# Designing a minibinder against a Burkholderiales thioredoxin-like protein

The target is a thioredoxin-like fold domain-containing protein from Burkholderiales, possibly a single domain of the full protein. Its site consists mostly of loops, with helices alongside.

Target sequence: MAPATPTALPTPASLRGAAQAAAALGEPLVVMTTLAGCPYCDLVRNHHLLPMRRAGQVQAVQIDTRDRASNLQGFHGETTTPAEQAGVWKARFTPTVLFLGPQGQELAERLVGVAVADFYGEYLDTRLQEARKRLR

Starting binder, 79 residues: MTEFERRFMEKLEHYRADLDPEEERLLYRIMREFLRTLDIERLRRMVAEADEDDRDIVQVLLNIAEDLKSDPEFWRRAR

Predicted starting complex, target first:
């Protein structure tokens, strides 16, 4: 697949703000780490997170792990960058998908990469159900 | 390089990583040991026991190993 003309998840200005907005809906903030030239990132984004987001099933955003230029508000009000925040999470590989509460707490086990690709949707659904339970 | 090793390397190329040289050496050390032994249970134990600094590295290797294990056509060709 050629790189798509950008069909991207939104990049938040504030992780705290996005996570609080998601929690108000009873949902985790789902954060996908990404980089250009990452076929598994394209798979997760295009086949799973974007369709689910369009259907209103997930509150998903992305961050570029090499973006050292953009300002990003962290969970404690600090100014950081997407690259620095990925370092805080120790998210060394893309894609990594995190399921976060309004204080930045991980509400379910993160998904590191893509294990068996055919089952990725089930991995997502299981994590989302667990995260939603913890928000209630 | 065996066919299993070649396919393992192909799957690893589908990820992007931001590893320092020490992390990169750790990745290749664990990968070489796994490719020598094909011991997936050892990888699972390593994930369970890994600290935060190393867990992603071992998890990616386990993901690839489990993906390749799930392809029975591959096991016939690998022998």
């Amino acid at each position: 697949m050629a790189p798509a003309t950008p069909t991207a998840l939104p990049t938040p200005a504030s992780l705290r703000g996005a996570a609080q907005a998601a929690a108000a809906l009873g949902e985790p903030l789902v954060v996908m780490t990404t980089l250009a030239g990452c076929p598994y990132c394209d798979l997760v984004r295009n086949h799973h997170l974007l369709p689910m987001r369009r259907a209103g099933q997930v509150q998903a955003v992305q961050i570029d792990t090499r973006d050292r230029a953009s300002n990003l508000q962290g969970f404690h009000g600090e100014t950081t960058t997407p690259a620095e925040q990925a370092g805080v999470w120790k998210a060394r590989f893309t894609p990594t998908v995190l399921f976060l509460g309004p204080q930045g707490q991980e509400l379910a086990e993160r998904l590191v990469g893509v294990a068996v690709a055919d089952f990725y949707g089930e991995y997502l659904d299981t994590r989302l159900q667990e995260a939603r339970k913890r928000l209630r | 390089m065996t066919e299993f090793e070649r396919r393992f390397m192909e799957k690893l190329e589908h990820y992007r990583a931001d590893l320092d040289p020490e992390e990169e050496r750790l990745l290749y050390r664990i990968m070489r040991e796994f490719l020598r032994t094909l011991d997936i249970e050892r990888l699972r134990r390593m994930v369970a026991e890994a600290d935060e600094d190393d867990r992603d590295i071992v998890q990616v290797l386990l993901n690839i190993a489990e993906d390749l294990k799930s392809d029975p056509e591959f096991w016939r060709r690998a022998r």

Binder helix 1 lies against target Y40 and nearby loops, helix 2 reaches target R92 and F93, and helix 4 meets target K90, F93, V112 and A115. All structures and changes in binding here come from prediction, not measurement. Each design makes substitutions in the best design so far and is compared with it.

## 1. R16->L + L19->M + V60->L

Under these substitutions, the interface is predicted to become neither stronger nor weaker. Binder L16 loses the arginine's contacts with target L35, G37, C38 and T94, and M19 keeps target F93 but leaves R92. Binder L60 touches target V112 as well as F93. Gains and losses may cancel, and the starting design stays.

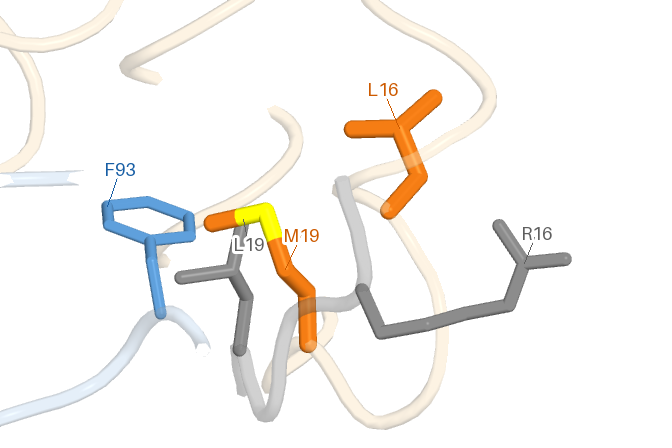
R16->L and L19->M near target F93, with the old binder laid onto the new pose, old side chains in gray, new ones in orange and the target in blue. Dashes in these pictures mark polar contacts in a single prediction; the text goes by what most predictions agree on, which may be fewer bonds.

## 2. E52->V + D53->Q

For this variant, predicted affinity stays level. Binder E52 rests against target K90 and D53 forms a salt bridge with it, whereas V52 makes no lasting contact and Q53 only grazes the lysine. That charge pair may contribute little at this stage. Neither substitution is kept.

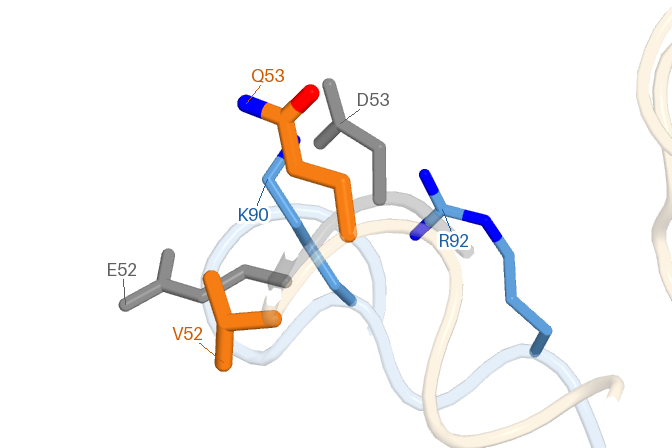
E52->V and D53->Q beside target K90 and R92.

## 3. P72->G

The modelled grip of this variant neither tightens nor loosens. Glycine allows more backbone freedom than proline, but neither holds a target contact from this spot in binder helix 5. The proline stays.

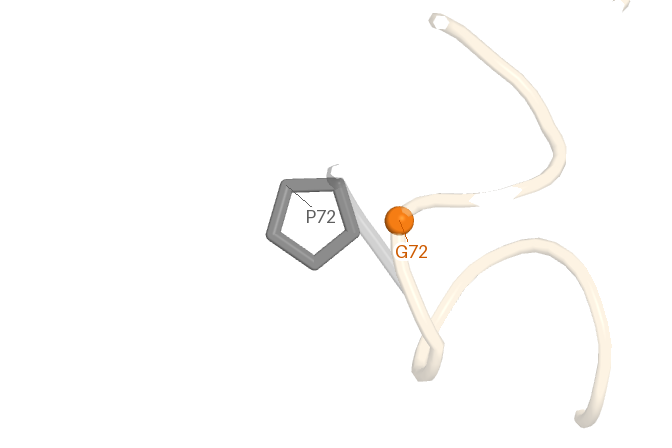
P72->G, with no target residue close enough to draw.

## 4. K11->F + R16->F

Relative to the starting design, predicted binding deteriorates sharply. Beforehand, binder K11 only brushes target Y40, while R16 lies against target L35, G37 and C38 and hydrogen-bonds to the backbones of G37 and T94. The variant cannot be placed reliably, so its contacts are unknown and neither phenylalanine can be singled out. Both are dropped.

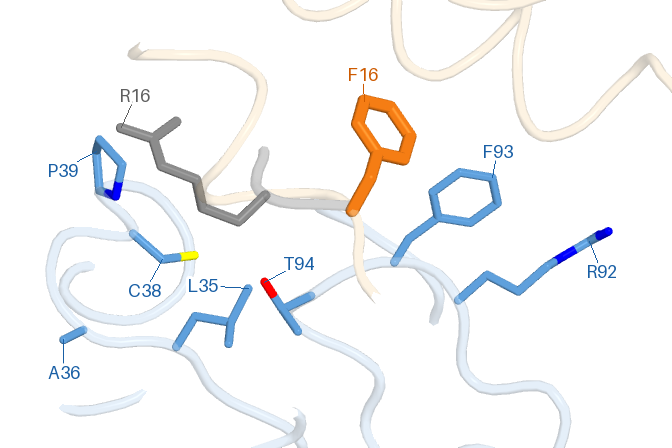
R16->F among target L35, C38, P39, F93 and T94.

## 5. E23->D + V60->W + S70->I

Carrying these substitutions, the binder is expected to bind more weakly. In the starting design, E23 pairs with target R92, V60 sits against target F93, and S70 skims target V116. The variant has no dependable pose. Tryptophan may be too bulky beside F93, though this design cannot isolate its effect. Nothing is kept.

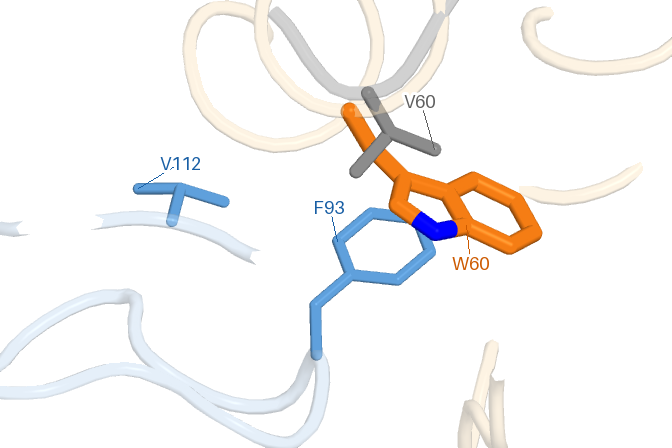
V60->W beside target F93 and V112.

## 6. V60->Y

This substitution makes the binder's predicted hold looser, and it is discarded. Tyrosine replaces the small helix 4 side chain that meets target F93, and the binder's placement becomes uncertain. Together with the tryptophan design, this suggests that a large aromatic ring fits poorly here.

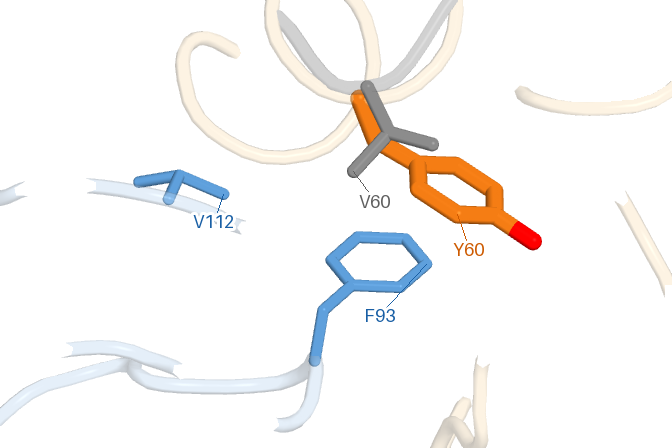
V60->Y beside target F93 and V112.

## 7. Y15->N

Under Y15->N, the computed interface is about as strong as before. Like tyrosine, binder N15 lies against target Y40 and G113 and hydrogen-bonds to the V114 backbone, so a smaller polar side chain appears able to do this job. Elsewhere, binder D56 gains a salt bridge with target R110, while D56 and I57 lose contact with target F93. The tyrosine stays.

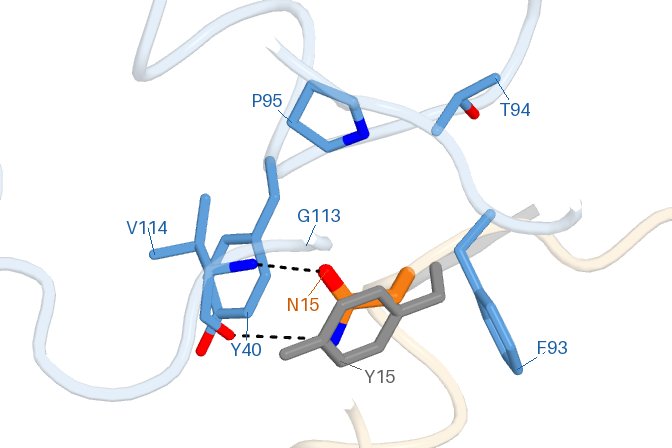
Y15->N among target Y40, F93, G113 and V114.

## 8. R16->F + V60->K

For this pair, predicted affinity stays level, although the binder sits differently. Binder F16 meets target F93 instead of the region around G37, and K60 has no stable contact where valine touched F93. With the pose changed, the result says little about how either residue suits the original arrangement. Neither is carried forward.

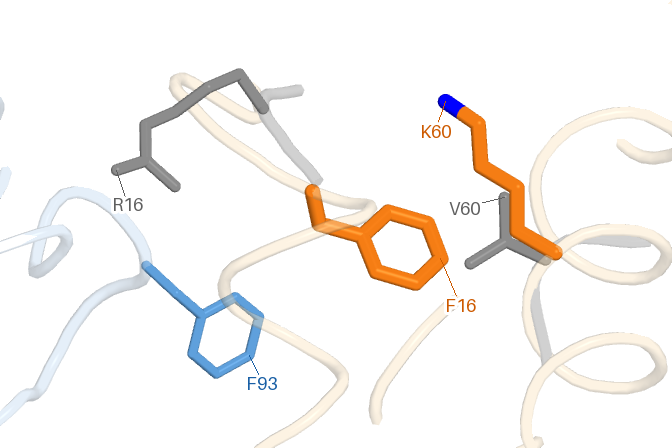
R16->F and V60->K near target F93, with the old binder laid onto the new pose.

## 9. V60->L

The predicted grip of this variant tightens. Binder V60 touches only target F93, while leucine spans F93 and V112. It probably adds hydrophobic reach without the bulk of an aromatic ring. Binder D56 and I57 also settle against target R92, D56 with a salt bridge, although binder H14 loses its backbone hydrogen bond with target Y40.

This becomes the best design so far. It also suggests that the accompanying substitutions in design 1 masked the leucine's benefit.

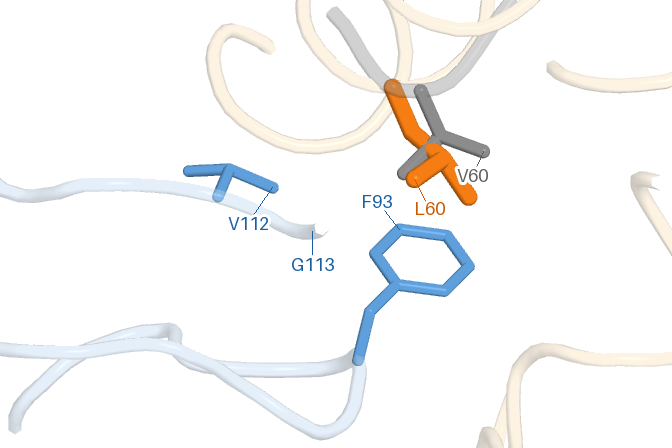
V60->L beside target F93, V112 and G113.

## 10. K69->R

Relative to the best design so far, computed binding deteriorates. Both residues are positively charged, and neither keeps a target contact from this position in binder helix 4, so the contacts do not explain the loss. The lysine stays.

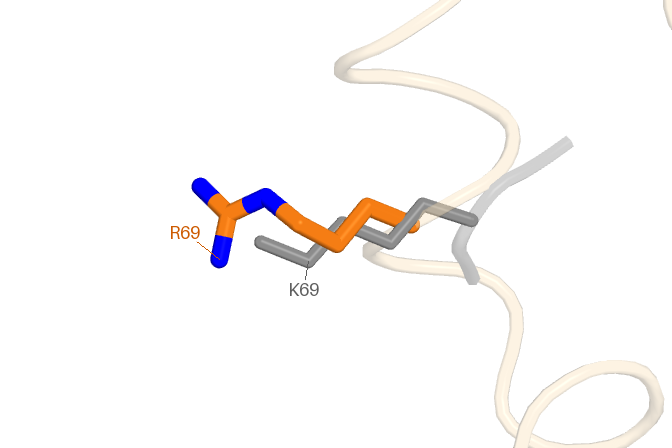
K69->R, with no target residue within drawing range.

## 11. N63->W

Carrying N63->W, the binder is predicted to bind far more weakly. Binder N63, in helix 4, hydrogen-bonds to the backbone of target V112 and rests on A115. With tryptophan, no reliable pose emerges. A small amide suits a close approach to exposed backbone, and the large ring plausibly breaks that bond and crowds the loop. The asparagine stays.

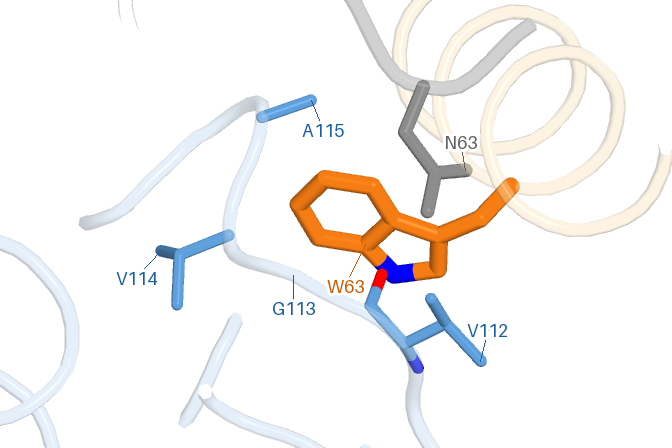
N63->W along target V112, G113, V114 and A115.

## 12. H14->D + E23->D + D51->S

These substitutions make the modelled hold tighter. In helix 1, binder D14 touches target P39 and Y40, where histidine touched only Y40. Binder D23 keeps the salt bridge to target R92 with a shorter side chain, and loop position 51 has no lasting contact before or after. Binder D18 also comes to rest against target R66. No single substitution can take the credit, and all three are carried forward.

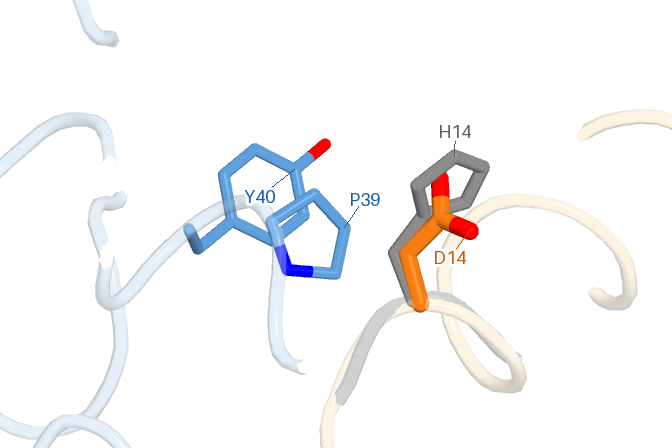
H14->D beside target P39 and Y40.

## 13. D18->M

Under D18->M, the interface is predicted to become stronger. At the end of helix 1, the binder gives up a salt bridge with target R66 and a backbone hydrogen bond with R92, and methionine lies against target F93 and T94 instead. Covering this surface with a flexible nonpolar chain seems to be worth more than those polar contacts.

The helix's other contacts shift too: binder K11 gains a hydrogen bond to the target A115 backbone and binder Y15 reaches F93, while contacts with target L35, P39 and P95 disappear. The methionine is kept.

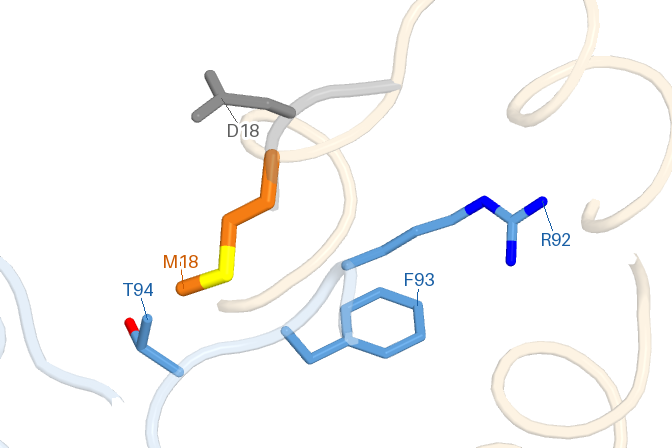
D18->M near target R92, F93 and T94, with the old binder laid onto the new pose.

## 14. E24->R + Y28->E

For this variant, predicted affinity rises. Neither helix 2 position holds a target contact before or after, so the interface offers no explanation. Binder R24 and E28 lie about one turn apart and might steady the helix by pairing, but that is conjecture. Both are carried forward.

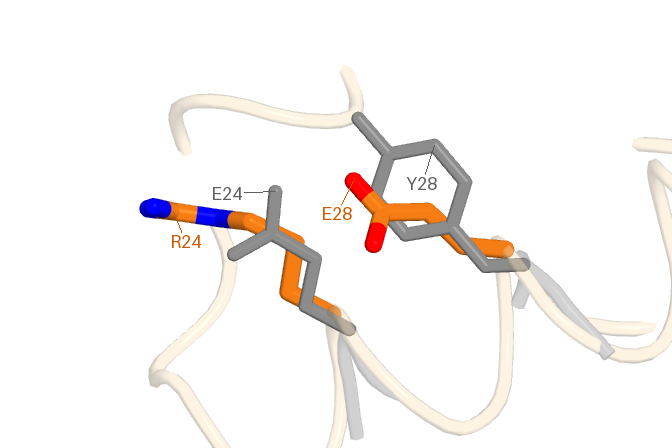
E24->R and Y28->E, with no target residue near enough to show.

## 15. Y15->F + D23->E + I57->V

The computed grip of this variant loosens greatly, and its pose is unresolved. Phenylalanine lacks the hydroxyl with which binder Y15 can bond to the target V114 backbone. Valine trims binder I57, which touches target R92 and F93, and glutamate lengthens the acid paired with R92. A lost hydrogen bond would fit the tolerance of asparagine in design 7, but the three effects cannot be separated. None is kept.

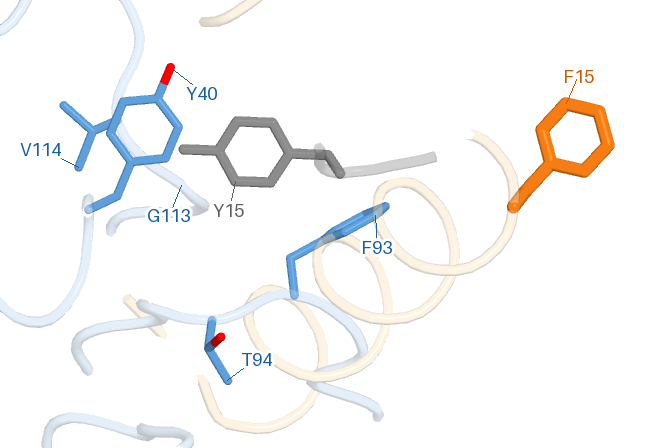
Y15->F near target Y40, F93, G113 and V114, with the variant laid onto the earlier design's pose.

## 16. D53->E + D71->K

Relative to the best design so far, predicted binding deteriorates severely. Binder E53 preserves the salt bridge with target K90 and the backbone hydrogen bond to R92. In the loop after helix 4, however, K71 loses the aspartate's contact with target V116. Binder D67 also leaves target F119 and Y123, and binder S70 leaves F119. The losses cluster near the charge reversal, making it the likelier cause. The pair is discarded.

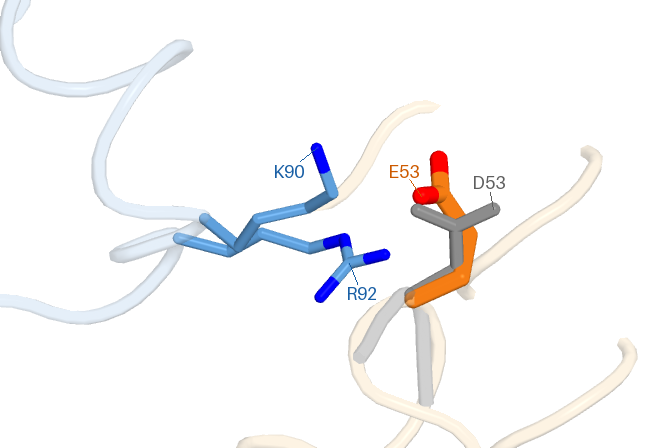
D53->E beside target K90 and R92.

## 17. D53->E

Carrying D53->E alone, the binder is expected to bind about as well as the best design so far. The longer acid keeps the same bonds to target K90 and R92 and also leans on K90. This points to D71->K, alone or in combination, as the source of the loss in design 16. The aspartate stays.

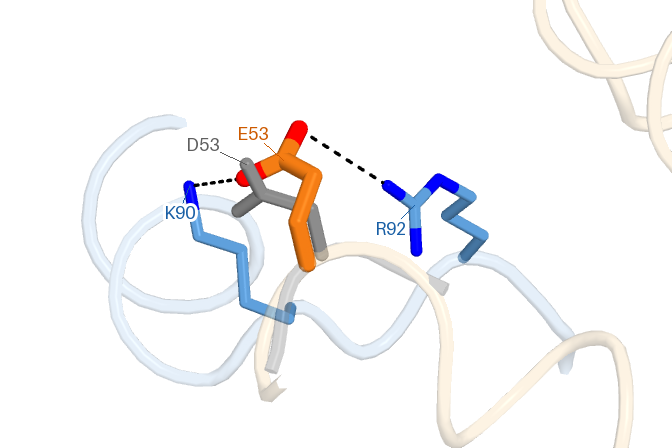
D53->E as a single substitution, beside target K90 and R92.

## The resulting binder

The best overall is design 14, predicted to bind far better than the start and with a confidently modelled interface. It carries H14->D + D18->M + E23->D + E24->R + Y28->E + D51->S + V60->L.

Final sequence: MTEFERRFMEKLEDYRAMLDPEDRRLLERIMREFLRTLDIERLRRMVAEASEDDRDIVQLLLNIAEDLKSDPEFWRRAR

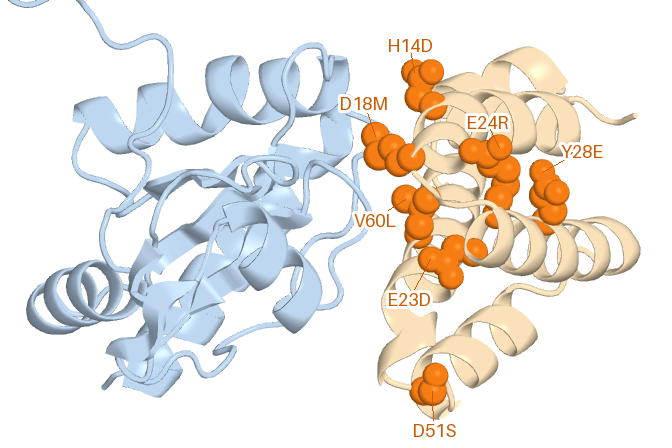
The whole final complex, with the target pale blue, the binder pale orange and side chains that differ from the start as orange spheres.

## What the target wants from a binder

The predictions favor nonpolar cover around target F93, supplied by binder Y15, M18, L19, I57 and L60. The clearest evidence is for leucine at 60 and methionine at 18, each of which improves predicted binding on its own. Beside this patch, the binder acids D23 and D56 pair with target R92. Binder position 53 pairs with target K90 and appears more forgiving.

Along the target loop from V112 to V116, the favored design offers hydrogen bonds to the backbone through binder K11, Y15, N63 and D67. Binder D67, S70, D71 and P72 extend the interface across target V116, F119 and Y123.

The predictions argue against large aromatics at binder positions 60 and 63 and, less directly, against lysine at 71 or a side chain unable to hydrogen-bond at 15. Positions without target contacts also deserve checking, since K69->R weakens predicted binding while E24->R + Y28->E strengthens it.